# Designing a minibinder for an archaeal GxxExxY protein

A tryptophan lies among the strands of our target, the GxxExxY protein from a Euryarchaeota archaeon, offering its broad ring to a binder. Our 66-residue minibinder starts with its first strand paired to a target strand nearby and its helices against a target helix. All structures and outcomes here are computed, not measured.

Target sequence: MDRALSNTCDIIYELACEVNEELHYQYHSSMEESFQSALSSELRGKRFVFHSESVIELHYKGFPVKESKPDYIIMPGGPNKFEHNIVVEVKHLATPGLDKNRIQLFTYLNSGPTNNNPLTKSLRYGILLIWPALKNPTMSDDGRFAELSKPVPKPIMEIWRSTNTTKRTRFELLKSWE

Starting binder: MERGLIFDFVRDDDGKLTLIITTNDETTIAHSREEMKQAFRQFFGDDDDVEFFFEPLDDLLDVFFQ

This is the structural model for those sequences.
Amino acid sequence: MDRALSNTCDIIYELACEVNEELHYQYHSSMEESFQSALSSELRGKRFVFHSESVIELHYKGFPVKESKPDYIIMPGGPNKFEHNIVVEVKHLATPGLDKNRIQLFTYLNSGPTNNNPLTKSLRYGILLIWPALKNPTMSDDGRFAELSKPVPKPIMEIWRSTNTTKRTRFELLKSWE
Amino acid sequence: MERGLIFDFVRDDDGKLTLIITTNDETTIAHSREEMKQAFRQFFGDDDDVEFFFEPLDDLLDVFFQ
């Protein structure tokens, strides 16, 4: 795996871990939006260059039939020395073993290049980042914090690469963090 | 932990689509949309409502089955 990509992923995972520790101790029933907002704040603090408002259209025979919005597109810049854009999908999930979000990521990687958008037209790399949600947590008396049994659940992160040949579209898991 | 996991969507000369899922230990091959859905189920370890969790898969497969 490319060293610049590996280094960028390690930084992102470290930030995801910081978000995980802060929100699991501080906020009752933290929602995916809270985790995403916190990660955005951490990315800005490290001076990452990214977009969070991009639209990827799914096309059928050249016509758009569905729109989706990836959580981030990370571009080269700041601590990120990798020369390709990276699409990121984040989730806060209570249910173990479910990974429909790999499929969502594959859809971004397959559909983004068909869009006339410089942010998405060369997408080949995707990060899936999952913060585990607590099942039926015991809440503090004021309802603002989940009381955790130790150890604290760690985030799961995966980096995927798509490649195309004339007759093949491939999605390959390059590395995972846990 | 090192894990190999590859999803290949392959077309033959007639345009027929095959999904090949490769792990360190196994290869799974699926030739129809239903076989592809079943193949994805085995890698999810899924105990939730399958229909709601396969909506993105239908979107992806719709692109390939055009």

Mutations always refer to the binder, and each variant is built on and compared with the best design so far.

## The strand pairing and the second helix

Binder L5 rests on the target's tryptophan, W160, and on L173, while binder L60 touches target I103 and F106. Is the L5N/L60M variant likely to bind more strongly?

Prediction: No, it appears to bind more weakly. N5 keeps the backbone hydrogen bond to target L173 but loses the packing, and M60 trades F106 for T107. Salt bridges to target R168 and K66 also disappear. A polar asparagine probably suits the tryptophan poorly, though either mutation could be responsible.

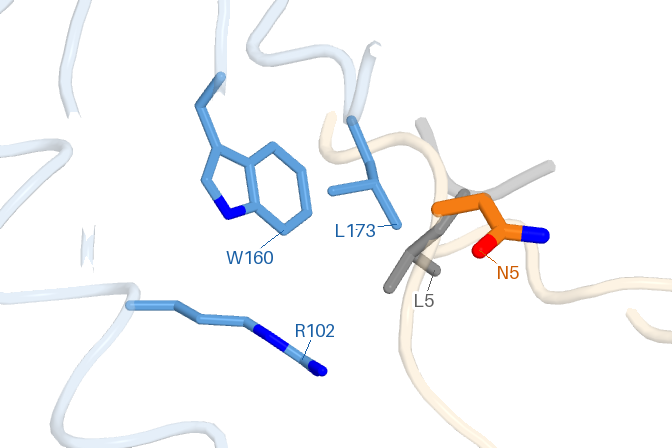
L5N near target R102, W160 and L173, with the old side chain gray, the new one orange and target residues blue. Only one of the repeated predictions is pictured each time, with dashes for its possible hydrogen bonds; a bond that most other predictions lack is treated as absent in the text.

Binder V50 has no lasting target contact, and V63 leans on target L58. Are V50N and V63S bad news for binding?

Prediction: No, they're good news, and this becomes the best design so far. N50 stays clear of the target, while S63 hydrogen bonds to target N110. Binder F65 also gains a backbone bond to target K61. The serine's polar partnership is a plausible reason, although its effect isn't isolated.

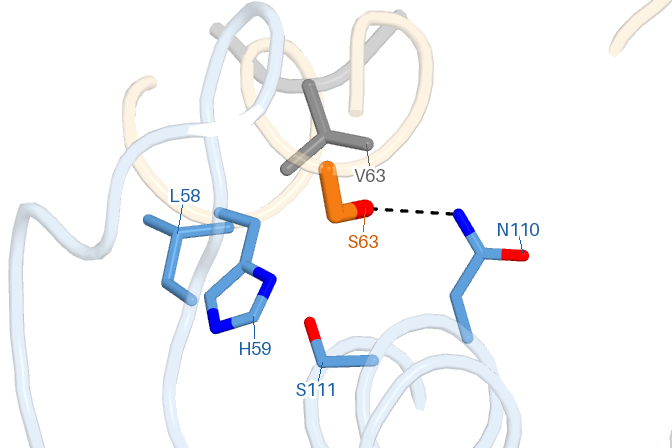
V63S with target L58, H59, N110 and S111.

Binder L60 now touches target I103, F106 and T107. Binder Q66 lies against target H59 and T114 and hydrogen bonds to G62, N110 and T114. Are L60V and Q66E likely to hurt the interaction?

Prediction: Yes, they likely hurt it. V60 keeps the same neighbors, but E66 gives up those bonds and holds only H59. Glutamate lacks glutamine's side-chain hydrogen bond donor, and the shorter valine may fill its space less well.

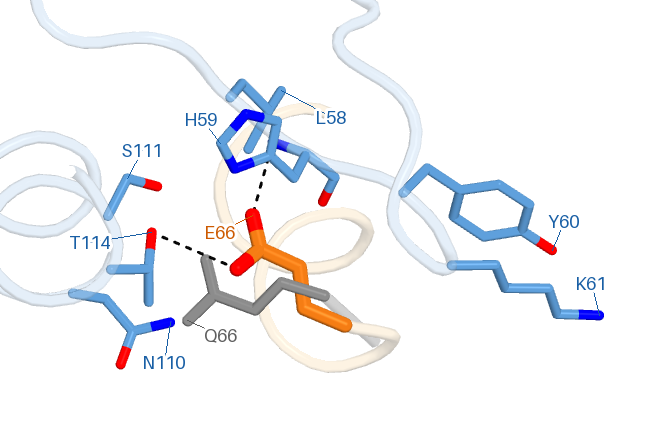
Q66E with target H59, Y60, K61, N110 and T114.

Binder F9 pairs its backbone with target T169 and touches F171, while L60 sits on the target helix. Would F9Y and L60K tighten or loosen the grip?

Prediction: Loosen it considerably. Y9 preserves the old contacts, but K60 finds no stable partner, the binder shifts, and its salt bridges to target K66 break. The likely problem is a charge on a largely hydrophobic patch.

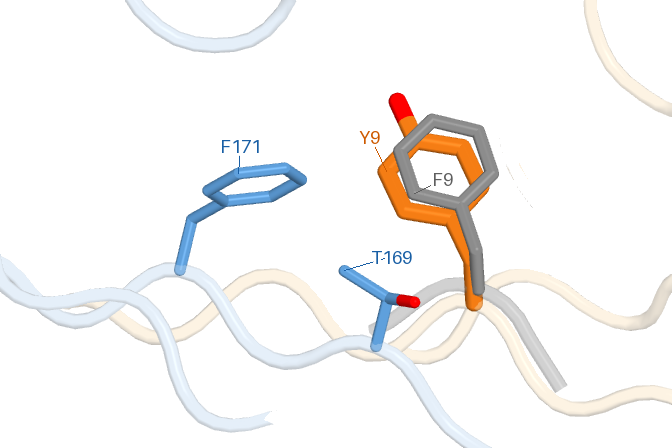
F9Y with target T169 and F171.

Binder D12 has no persistent contact, whereas D59 touches target L58 and forms a salt bridge with K66. Does the D12E/D59S variant bind more strongly?

Prediction: No, it appears comparable. E12 remains unengaged, and S59 only grazes the target. The lost salt bridge seems dispensable, perhaps because water competes for those charges.

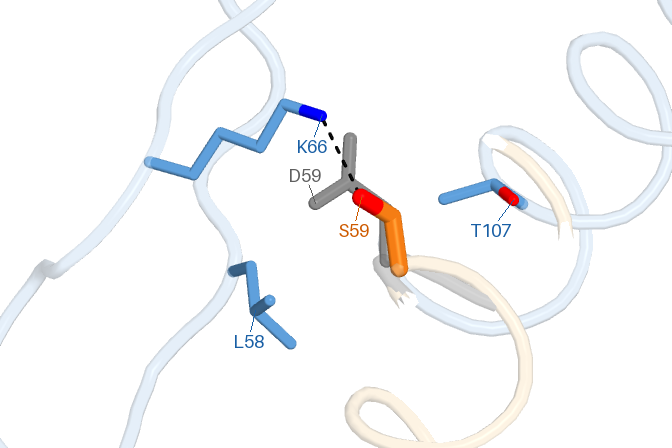
D59S with target L58, K66 and T107.

Binder F52 just brushes target K100, and L60 covers I103, F106 and T107. Do F52Y and L60Y spell trouble for binding?

Prediction: Yes, serious trouble. Y52 remains peripheral, while Y60 extends to target N110 and F171. Touching more need not mean fitting better: the ring may crowd the site or bury its hydroxyl unfavorably.

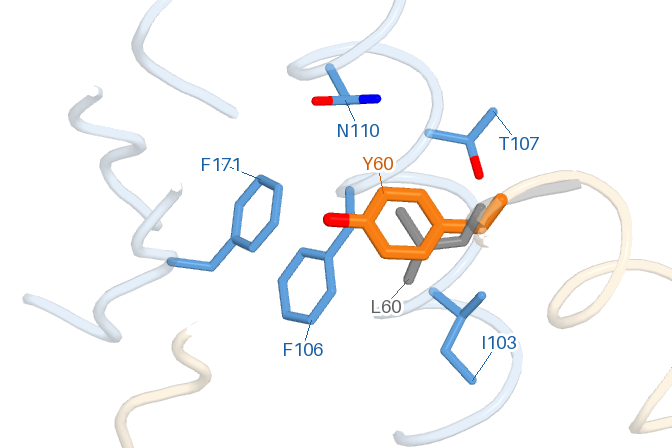
L60Y with target I103, F106, T107, N110 and F171.

## The hydrophobic surface and its edges

Binder L5 rests on target W160 and L173, and L57 hardly reaches I103. Will L5V and L57V harm the interaction?

Prediction: No, they should actually help, and both are carried forward in the best design so far. V5 retains the leucine's contacts, and V57 settles against I103. Valine is hydrophobic and favors strands, which may suit position 5, but the closer packing at 57 could equally explain the gain.

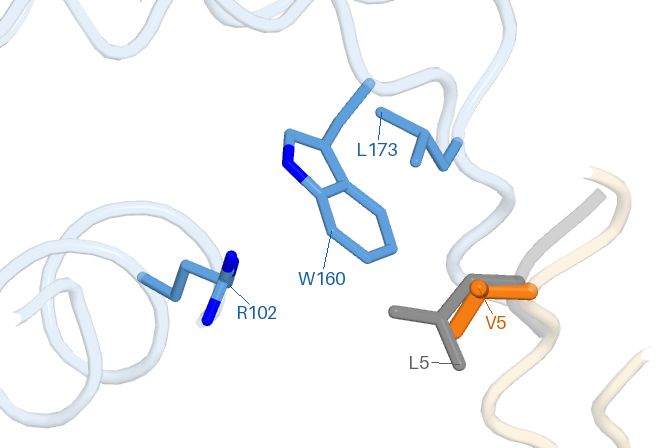
L5V with target R102, W160 and L173.

Binder R11 makes a backbone hydrogen bond to target K167, and F40, in the first helix, lies against I103 and F106. Would R11L and F40A strengthen or weaken the hold?

Prediction: Weaken it. L11 keeps the backbone bond, but A40 no longer reaches the target. Removing the ring probably leaves a gap over the hydrophobic patch.

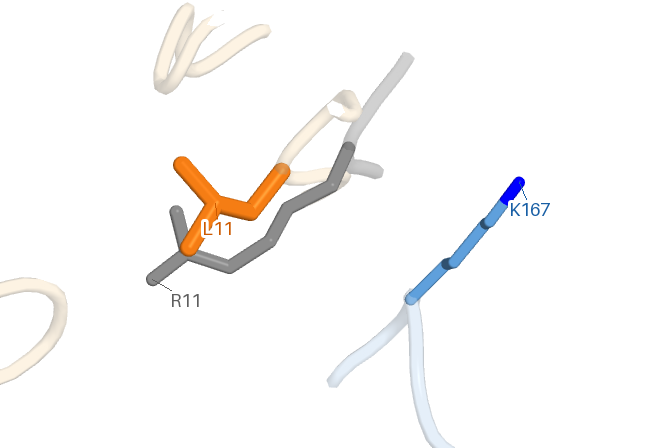
R11L with target K167.

Binder V10 skims target K167 and R168, and F52 now touches D99. Is binding stronger with V10I and F52A?

Prediction: No, it looks similar. I10 skims the same residues, and A52 only brushes K100. Neither position seems to contribute much.

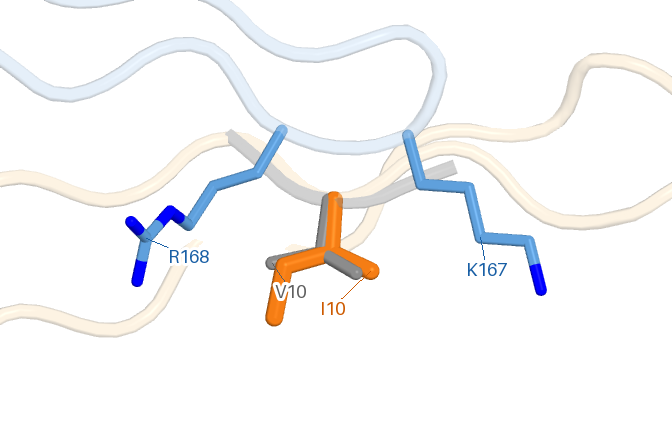
V10I with target K167 and R168.

Binder F52 meets target D99, while L60 spans I103, F106 and T107. Are F52M and L60N bad news for the complex?

Prediction: Yes, very bad news. M52 loses contact, N60 holds only T107, and the binder moves, breaking D59's salt bridge to target K66. Since alanine was tolerated at 52, the polar asparagine is the likelier cause.

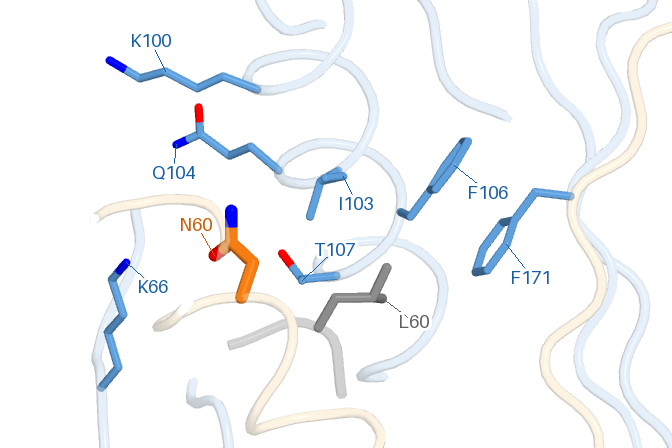
L60N with target K66, I103, F106, T107 and F171.

Binder F7 nestles against target F106, W160 and F171, pairing its backbone with F171. L60 lies on the target helix. Are F7W and L60K likely to hurt?

Prediction: Yes, probably a great deal. W7 reaches further, to target D99 and I103, but K60 touches only I103 and the binder is displaced. Lysine at 60 accompanied a large drop before, so this says little about tryptophan at 7.

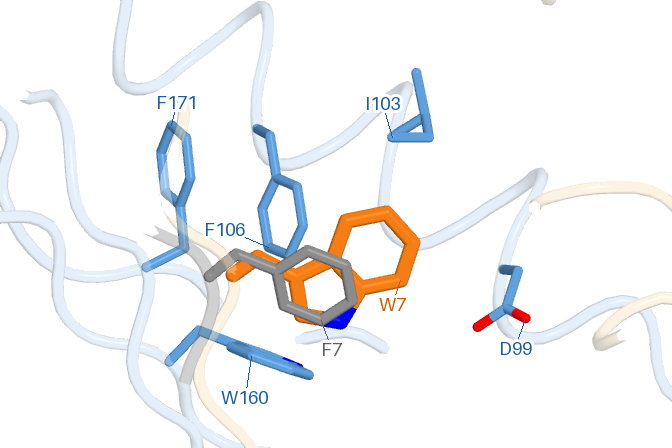
F7W with target D99, I103, F106, W160 and F171.

## The binder's tail and the charged rim

Binder D46 grazes target P96, and Q66 hydrogen bonds to G62, N110 and T114. Would D46E and Q66N tighten or loosen the grip?

Prediction: Neither, likely. E46 brushes target L98 and D99. N66 keeps the backbone bond to G62 and the packing on H59 and T114, but loses the bonds to N110 and T114. Those appear optional, so the earlier drop with Q66E may instead reflect its charge, its other lost contacts or the accompanying L60V.

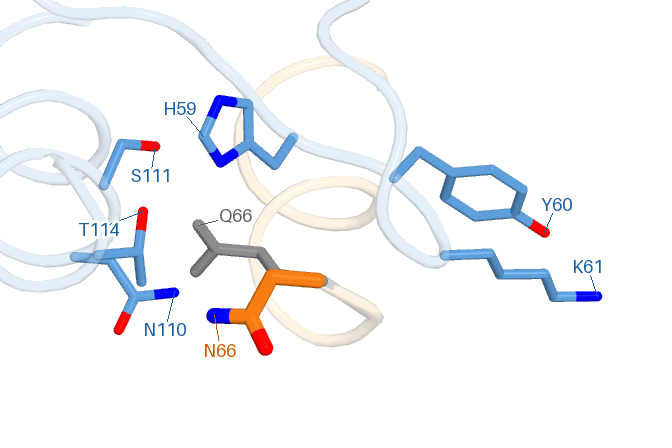
Q66N with target H59, K61, N110 and T114.

Binder D8 touches target R168 and forms a salt bridge with R170, while F64 rests on N110 and T169. Does the D8N/F64H variant bind more strongly?

Prediction: No, it appears to bind much more weakly. N8 loses the salt bridge. H64 hydrogen bonds to the target backbone at T107 and N110, but S63 loses a bond to N110, and F65 lets go of target Y60 and K61. The missing charge, the disturbed tail or both may be responsible.

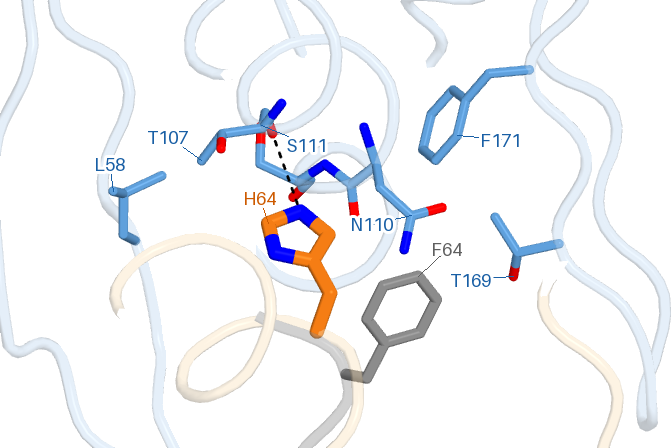
F64H with target L58, T107, N110, T169 and F171.

Binder D59 touches target L58 and pairs with the charge of K66. Binder F65 lies on target Y60, with a backbone bond to K61. Are D59E and F65Y bad news?

Prediction: No, neither good nor bad. Both keep their contacts, as might be expected when an acid stays acidic and a ring stays aromatic.

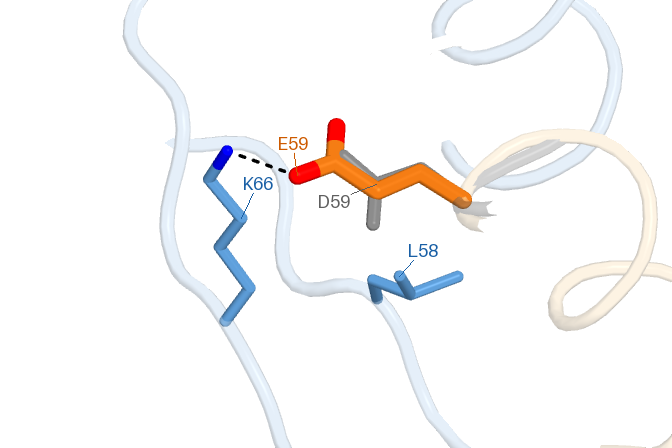
D59E with target L58 and K66.

Binder R3 has no regular partner, and V10 skims target K167 and R168. Would R3K and V10I hurt the interaction?

Prediction: No, it probably stays the same. K3 just reaches target L173, and I10 remains marginal. Binder D8 gains a salt bridge to target R168 without evident benefit.

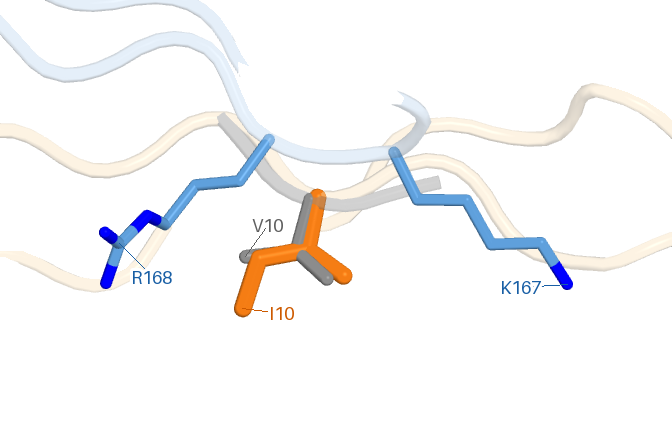
V10I beside target K167 and R168.

## What the target wants

The best design overall carries L5V, V50N, L57V and V63S. It is predicted to bind better than the starting design, with a confidently modelled interface.

Final binder: MERGVIFDFVRDDDGKLTLIITTNDETTIAHSREEMKQAFRQFFGDDDDNEFFFEPVDDLLDSFFQ

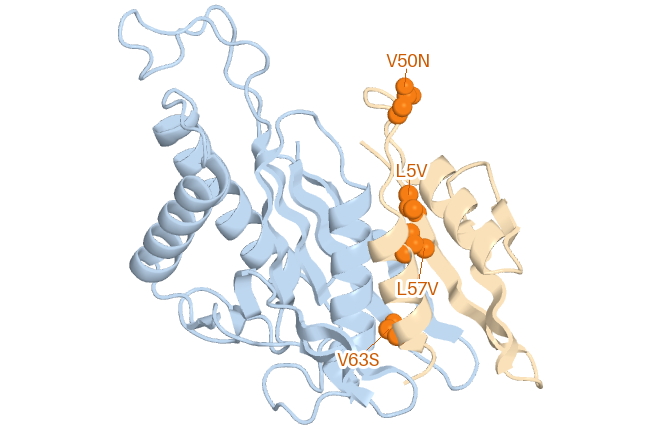
The final complex, with the target pale blue, the binder pale orange and side chains that differ from the start as orange spheres.

The predictions favor a binder strand whose backbone pairs with target K167, T169, F171 and L173. Its hydrophobic V5, F7 and F9 together cover target W160, L173 and F171, while the acidic D8 faces R170.

On the target helix, I103 and F106 appear to want nonpolar cover from binder F40, F44, V57 and especially L60. Every variant replacing that leucine fares worse, and much worse with lysine, asparagine or tyrosine, although each also carries a second mutation.

Near target N110, the predictions favor a small hydrogen-bonding serine at binder position 63, followed by phenylalanine at 64, an aromatic ring at 65 and a neutral amide at 66. Binder positions 3, 10, 12, 46, 52 and 59 look more forgiving. The changes to avoid are those that put charge or polarity on the hydrophobic surface, strip away its cover, or dislodge the tail from target Y60 and K61.